# Substitutions in a minibinder against ribonuclease VapC

The target, ribonuclease VapC from Terriglobia: MSSLYFDTAYVGKCYLNEPDSATVRELARSAERVHTSALCIAEFSCALHRKVREGSLEQRDARKLADFFLEDVANETWNLVPVSDRILRQVDTLIRRLPKSLPLRTGDAIHIVSAIEAGFPEIWTNDRHLLAAAAHFGIKGRSV

The starting binder, 77 residues long: QLKFDPGMSPEEVVRAFYEAAQESGRPGFFLLMAELSEYAKYVGDEDEEDEDDEDEERREFEEALYQAFLEEIRRRQ

Predicted structure:
């Protein structure tokens, strides 16, 4: 199995116990390398905070999971695509071509552009808007 | 490469995984969690006649392993 690109939600499933987390963890383990955007550092931190606010995760656990993620980044378990000026300008270019009927948030657009610029044929996500938008950018959206 | 006694509790399984990871160096956290998830698949392979009960039992064990893991990392501050 070659390299994969995960959006932040898929990275997060590796540290959480959601219904599809075991499948996503196995997918990541079977890959030679897994990539995501450097934006994931911020997005995962925010996602953990939201779970704490909602009561589905204790604050002390959220802190430890965030630490483990950063350790995995430092150990090169995750390969980060930088959020460069070039990436952001490519996001502007691609958004200008997005059909008016398709919503796409900033973070999702950064993930799509990052996956394309790093040469990935697929992007792994469960976000329905990201999946729909991916086809417009010539990259296949995939879910487990 | 871990071998598990069928009578091990979730806490014992998690501790064994964690200790093996420490002995082999510092493997990534999600790789350790992936090994735990793989182990959980075998708990649901009991000789059950009802597939729905088997799936629920496996998911309950997966949750127990995850909670045991959270407890283990809290303990090791």
């Amino acid at each position: 199995m070659s390299s994969l690109y995960f959006d932040t939600a898929y990275v997060g499933k590796c540290y959480l116990n959601e219904p599809d987390s075991a499948t996503v963890r196995e997918l990541a383990r079977s890959a030679e390398r897994v990539h995501t955007s450097a934006l994931c550092i911020a997005e995962f931190s925010c996602a953990l905070h939201r779970k704490v606010r909602e009561g589905s995760l204790e604050q002390r656990d959220a802190r430890k999971l965030a630490d483990f993620f950063l350790e995995d980044v430092a150990n090169e378990t995750w390969n980060l695509v930088p959020v460069s000026d070039r990436i952001l300008r490519q996001v502007d270019t691609l958004i200008r071509r997005l059909p008016k009927s398709l919503p796409l948030r900033t973070g999702d657009a950064i993930h799509i552009v990052s996956a394309i610029e790093a040469g990935f044929p697929e992007i792994w996500t469960n976000d329905r808007h990201l999946l729909a938008a991916a086809a417009h950018f010539g990259i296949k959206g995939r879910s487990v | 490469q871990l071998k598990f006694d069928p009578g091990m509790s979730p806490e014992e399984v998690v501790r064994a995984f964690y200790e093996a990871a420490q002995e082999s160096g510092r493997p990534g956290f999600f790789l350790l969690m992936a090994e735990l998830s793989e182990y959980a698949k075998y708990v649901g392979d009991e000789d059950e006649e009802d597939e729905d009960d088997e799936d629920e039992e496996r998911r309950e064990f997966e949750e127990a392993l995850y909670q045991a893991f959270l407890e283990e990392i809290r303990r090791r501050q």

The site was mostly helical. The binder's second helix lay against target residues including Tyr15, Arg25, Arg29 and Asp72, while its third helix reached Asn17, Asp61, Lys64 and Phe68. Each step was made on the template, meaning the best design so far, and compared with it. All structures and outcomes here are a model's predictions, plausible but never measured.

## Step 1: M33L

Adding M33L to the binder was predicted to tighten binding. Met33 of the second helix had packed against target Arg25, and Leu33 touched Tyr15 as well. Branched, nonpolar leucine may have fitted better between the ring and the arginine's hydrocarbon stem, although neighboring contacts also shifted. This variant became the template.

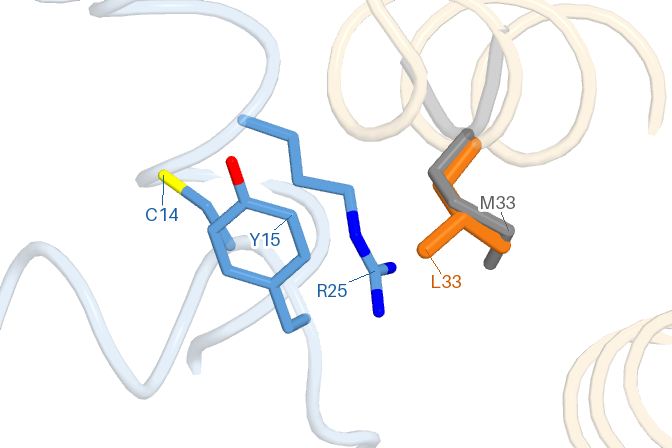
M33L near target Cys14, Tyr15 and Arg25, with the old side chain gray, the new one orange and target residues blue. Throughout, dashed lines are the polar contacts of just the one model drawn; the text goes by what most predictions agree on, which may be fewer bonds.

## Step 2: F29E, Y66L and F69Y

Together, F29E, Y66L and F69Y appeared highly unfavorable to predicted binding. In the template, binder Phe29 and Phe69 rested on target Phe68, and Tyr66 on Tyr15, Leu16 and Asn17. The variant could not be placed reliably on the target. Lost aromatic packing, or repulsion between the new Glu29 and target Glu71 and Asp72, could have contributed, but no cause was isolated.

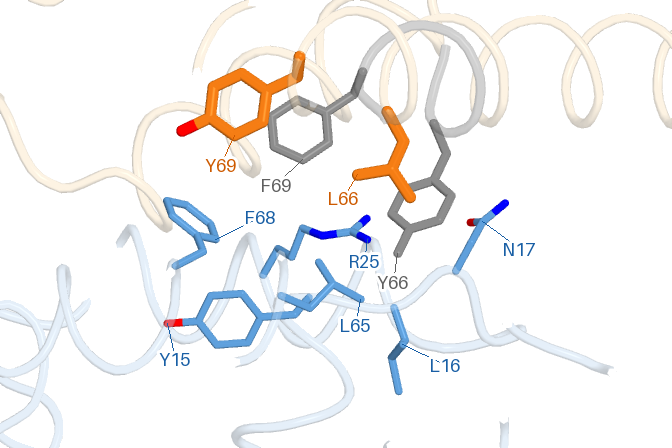
Y66L and F69Y with target Tyr15, Leu16, Asn17, Arg25, Leu65 and Phe68.

## Step 3: F69M

The F69M variant was expected to bind about as strongly as the template. Phe69 of the third helix had touched target Phe68, whereas methionine found no lasting partner. That ring-to-ring contact seemed dispensable, and the template was kept.

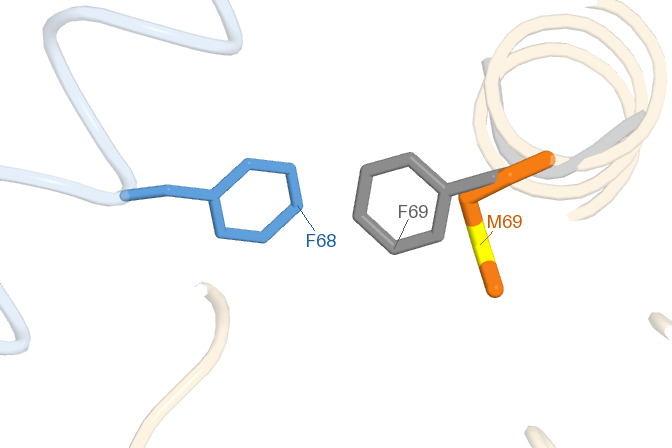
F69M beside target Phe68.

## Step 4: F30M

Modelled binding improved under F30M. Like the phenylalanine, Met30 of the second helix nestled among target Cys14, Tyr15, Ala28, Thr77 and Trp78, with a backbone hydrogen bond to Asp72. Unchanged partners left the gain unexplained, though flexible methionine may have suited this largely nonpolar pocket better than a rigid ring. F30M was carried forward.

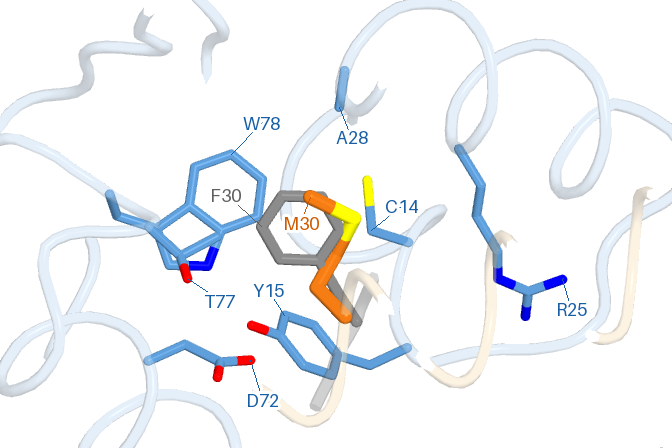
F30M among target Cys14, Tyr15, Arg25, Ala28, Asp72, Thr77 and Trp78.

## Step 5: P27V, G28N and F29Y

Combining P27V, G28N and F29Y made predicted binding stronger. In the loop before the second helix, Val27 only grazed the target, as proline had, but Asn28 gained a hydrogen bond to target Thr77. Tyr29 kept its packing on Phe68 and backbone bond to Asp72, while losing Glu71. The new hydrogen bond may have helped, but the contributions could not be separated. All three entered the template.

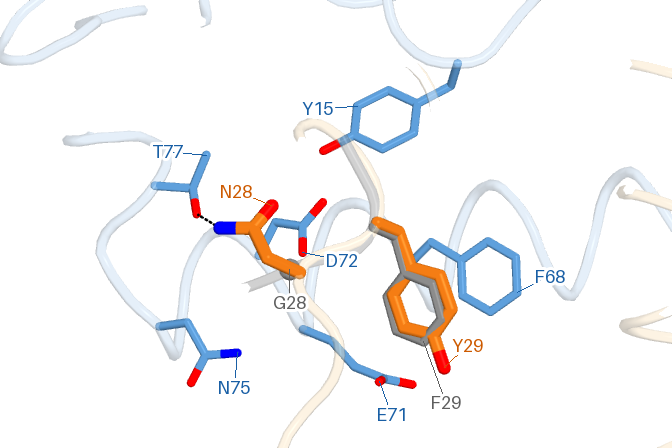
F29Y and G28N with target Tyr15, Phe68, Glu71, Asp72, Asn75 and Thr77.

## Step 6: L33D, E62Y and R74Q

Adding L33D, E62Y and R74Q was expected to weaken binding greatly. No dependable bound arrangement emerged. Aspartate put a charge where binder Leu33 had packed on target Tyr15 and Arg25, and glutamine removed the charge that paired binder Arg74 with target Asp61. Either could have been costly, while binder Glu62 had scarcely reached the target. The set was discarded.

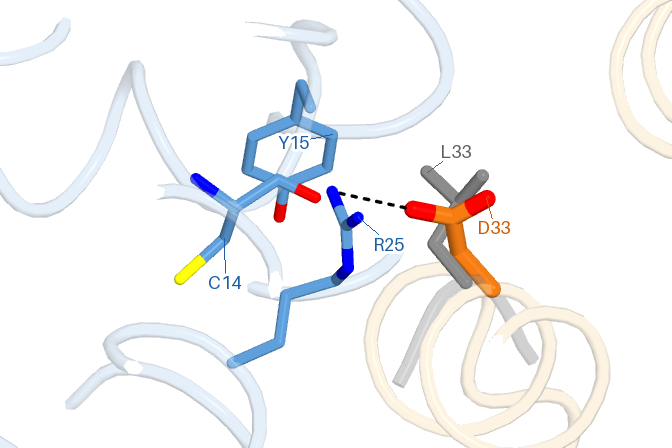
L33D near target Cys14, Tyr15 and Arg25.

## Step 7: S37D, Y66F and Q77S

In the model, S37D, Y66F and Q77S together seemed inconsequential for binding. Binder Asp37 traded a hydrogen bond to target Arg25 for a salt bridge, Phe66 lost a hydrogen bond to the Tyr15 backbone, and Ser77 at the binder's end barely reached Lys64. These changes either offset one another or were each minor. None was retained.

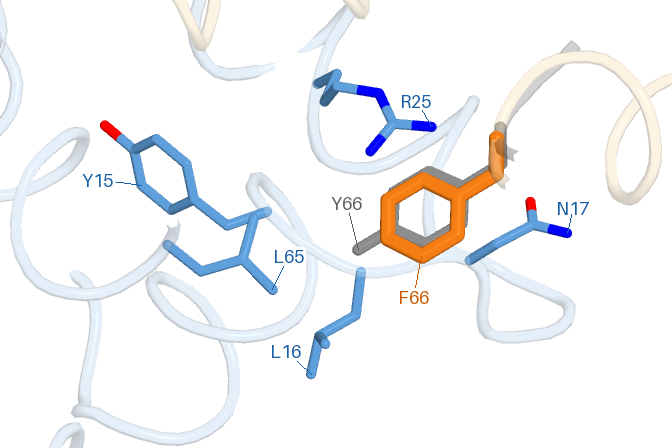
Y66F with target Tyr15, Leu16, Asn17, Arg25 and Leu65.

## Step 8: S37D

With S37D alone, computed binding roughly matched the template's. Aspartate on the second helix still touched target Ala22 and again formed the salt bridge with Arg25. The cost of stripping water from the charges may have canceled their attraction. Ser37 stayed.

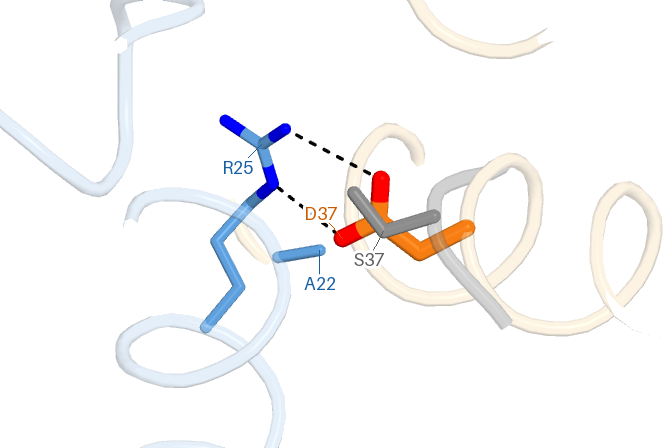
S37D beside target Ala22 and Arg25.

## Step 9: E23R

Predicted binding was preserved under E23R. Neither side chain at this position in the binder's first helix held a contact with the target, which probably explains why reversing the charge mattered so little. The template was unchanged.

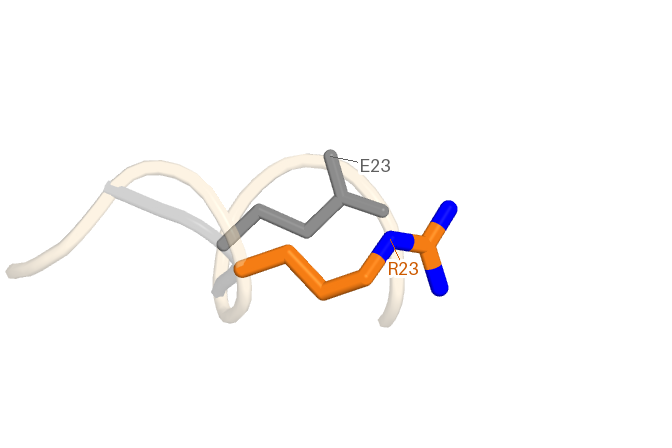
E23R, with no target residue near enough to draw.

## Step 10: E38D

E38D made little difference to modelled binding. The shorter acid on the second helix kept the salt bridge with target Arg29 and added packing against it, but remained near the like charge of Glu26. The balance of attraction and repulsion apparently held, and Glu38 was kept.

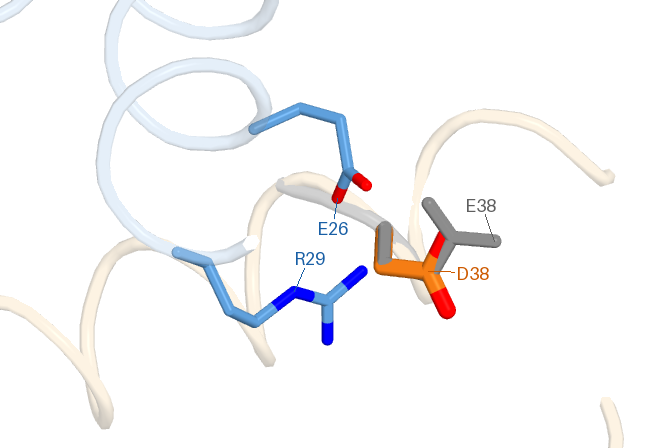
E38D with target Glu26 and Arg29.

## Step 11: Y66F

Adding Y66F alone was predicted to leave binding much the same. Without the hydroxyl, this third-helix residue lost its hydrogen bond to the backbone of target Tyr15, yet its ring still covered Tyr15, Leu16 and Asn17. The hydroxyl therefore seemed to contribute little. Tyr66 remained.

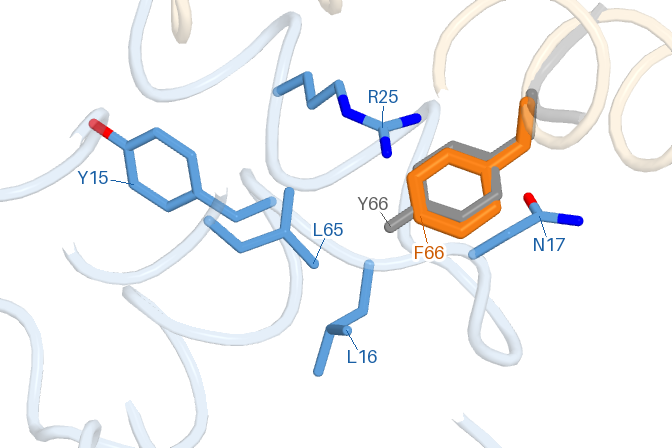
Y66F against target Tyr15, Leu16, Asn17, Arg25 and Leu65.

## Step 12: L33Q

Placed in the template, L33Q appeared unfavorable to computed binding. Glutamine kept contact with target Arg25 but lost Tyr15. Since methionine had also missed Tyr15 and fared worse than leucine, nonpolar packing on that ring probably mattered. Leu33 was retained.

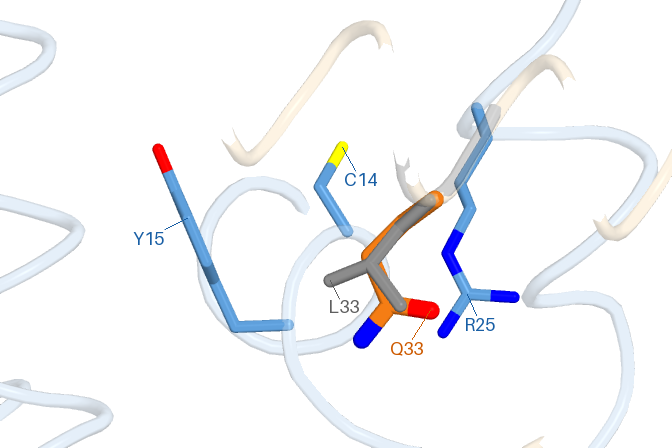
L33Q near target Cys14, Tyr15 and Arg25.

## Step 13: I73A

The I73A variant was modelled as binding about as well as the template. Alanine on the third helix gave up target Lys64 but still touched Phe68. Binder Tyr29 and Leu70 gained contacts with target Glu71 and Leu65, respectively, perhaps compensating. Ile73 stayed.

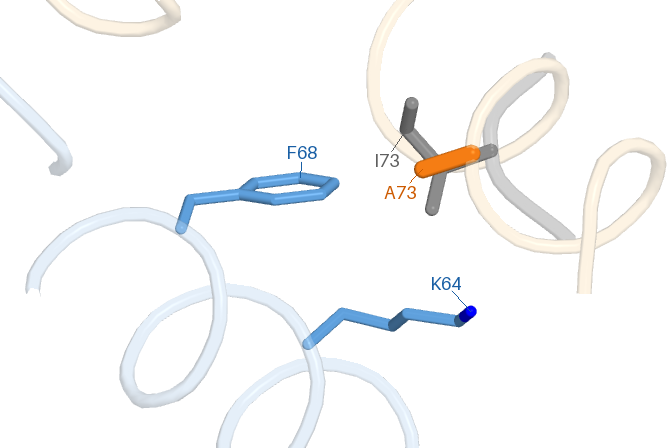
I73A with target Lys64 and Phe68.

## Step 14: E63R

Expected binding held steady under E63R. Glu63 of the third helix had hydrogen-bonded to target Asn17, which arginine only brushed. That bond may have been worth little, or a new salt bridge from binder Arg74 to target Glu58 may have offset its loss. The substitution was not adopted.

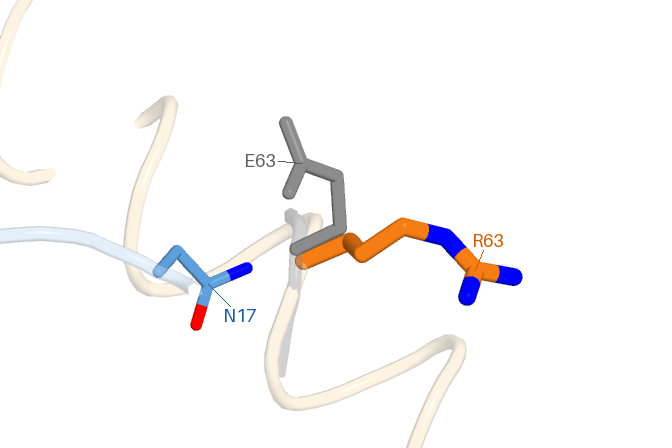
E63R beside target Asn17.

## Step 15: A34K

A34K made predicted binding weaker. Like alanine, lysine on the second helix packed against target Arg25 and Arg29, but it brought bulk and positive charge to two positive neighbors. Binder Glu38 lost its salt bridge with Arg29, and Met30 lost target Trp78. Repulsion and crowding were likely causes, and Ala34 was kept.

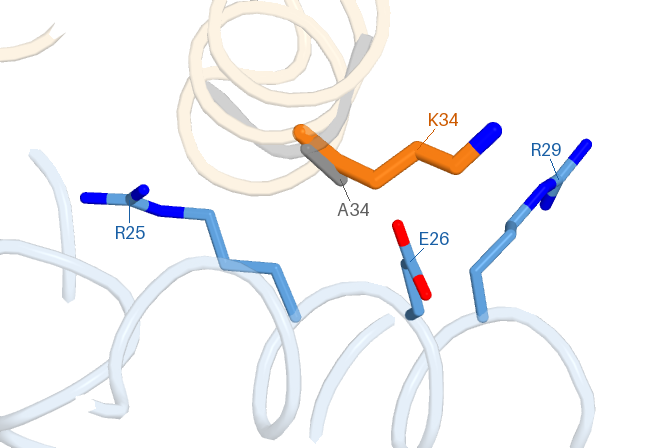
A34K with target Arg25, Glu26 and Arg29.

## Step 16: V27I, E35T and Y66N

Adding V27I, E35T and Y66N was expected to weaken binding. Binder Ile27 gained a backbone hydrogen bond to target Asn75, and position 35 stayed marginal. Binder Asn66 touched only Asn17, giving up Tyr15 and Leu16. Because phenylalanine had been tolerated there, losing the ring was a plausible, though unisolated, cause. The template stood.

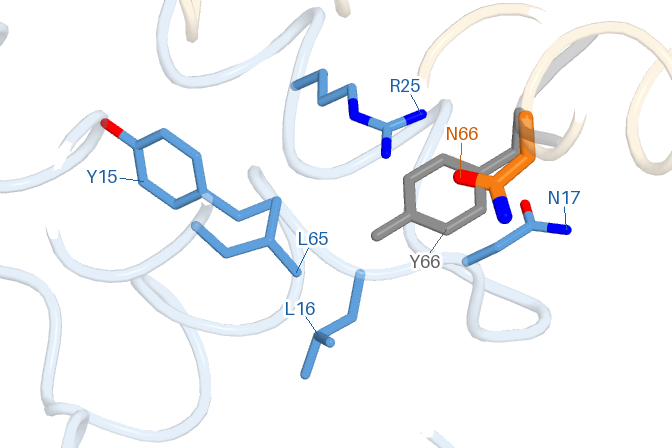
Y66N with target Tyr15, Leu16, Asn17, Arg25 and Leu65.

## The final design and what the target favors

The best design came from step 5 and carried P27V, G28N, F29Y, F30M and M33L. It was predicted to bind far better than the starting binder, with a confidently modelled interface.

Its sequence: QLKFDPGMSPEEVVRAFYEAAQESGRVNYMLLLAELSEYAKYVGDEDEEDEDDEDEERREFEEALYQAFLEEIRRRQ

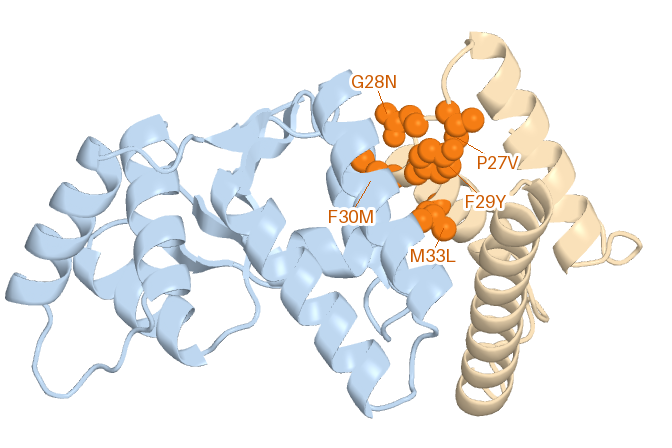
The final complex, with the target pale blue, the binder pale orange and side chains that differ from the start as orange spheres.

The predictions favored a nonpolar core on the binder's second helix: methionine at 30 in the pocket by target Cys14 and Trp78, and leucine at 33 against Tyr15 and Arg25. Val27, Asn28 and Tyr29 were favored as a group, with contacts to target Thr77, Phe68 and Asp72. On the third helix, position 66 appeared to want an aromatic ring, either tyrosine or phenylalanine.

Binder positions 23, 37, 38, 63, 69 and 73 tolerated the substitutions tried, and an added salt bridge did not guarantee a predicted gain. The predictions favored keeping position 34 small and uncharged beside the target's arginines and avoiding polar side chains at 33. Less certainly, since the evidence came from combined substitutions, they argued against an acid at 29 or a nonaromatic residue at 66.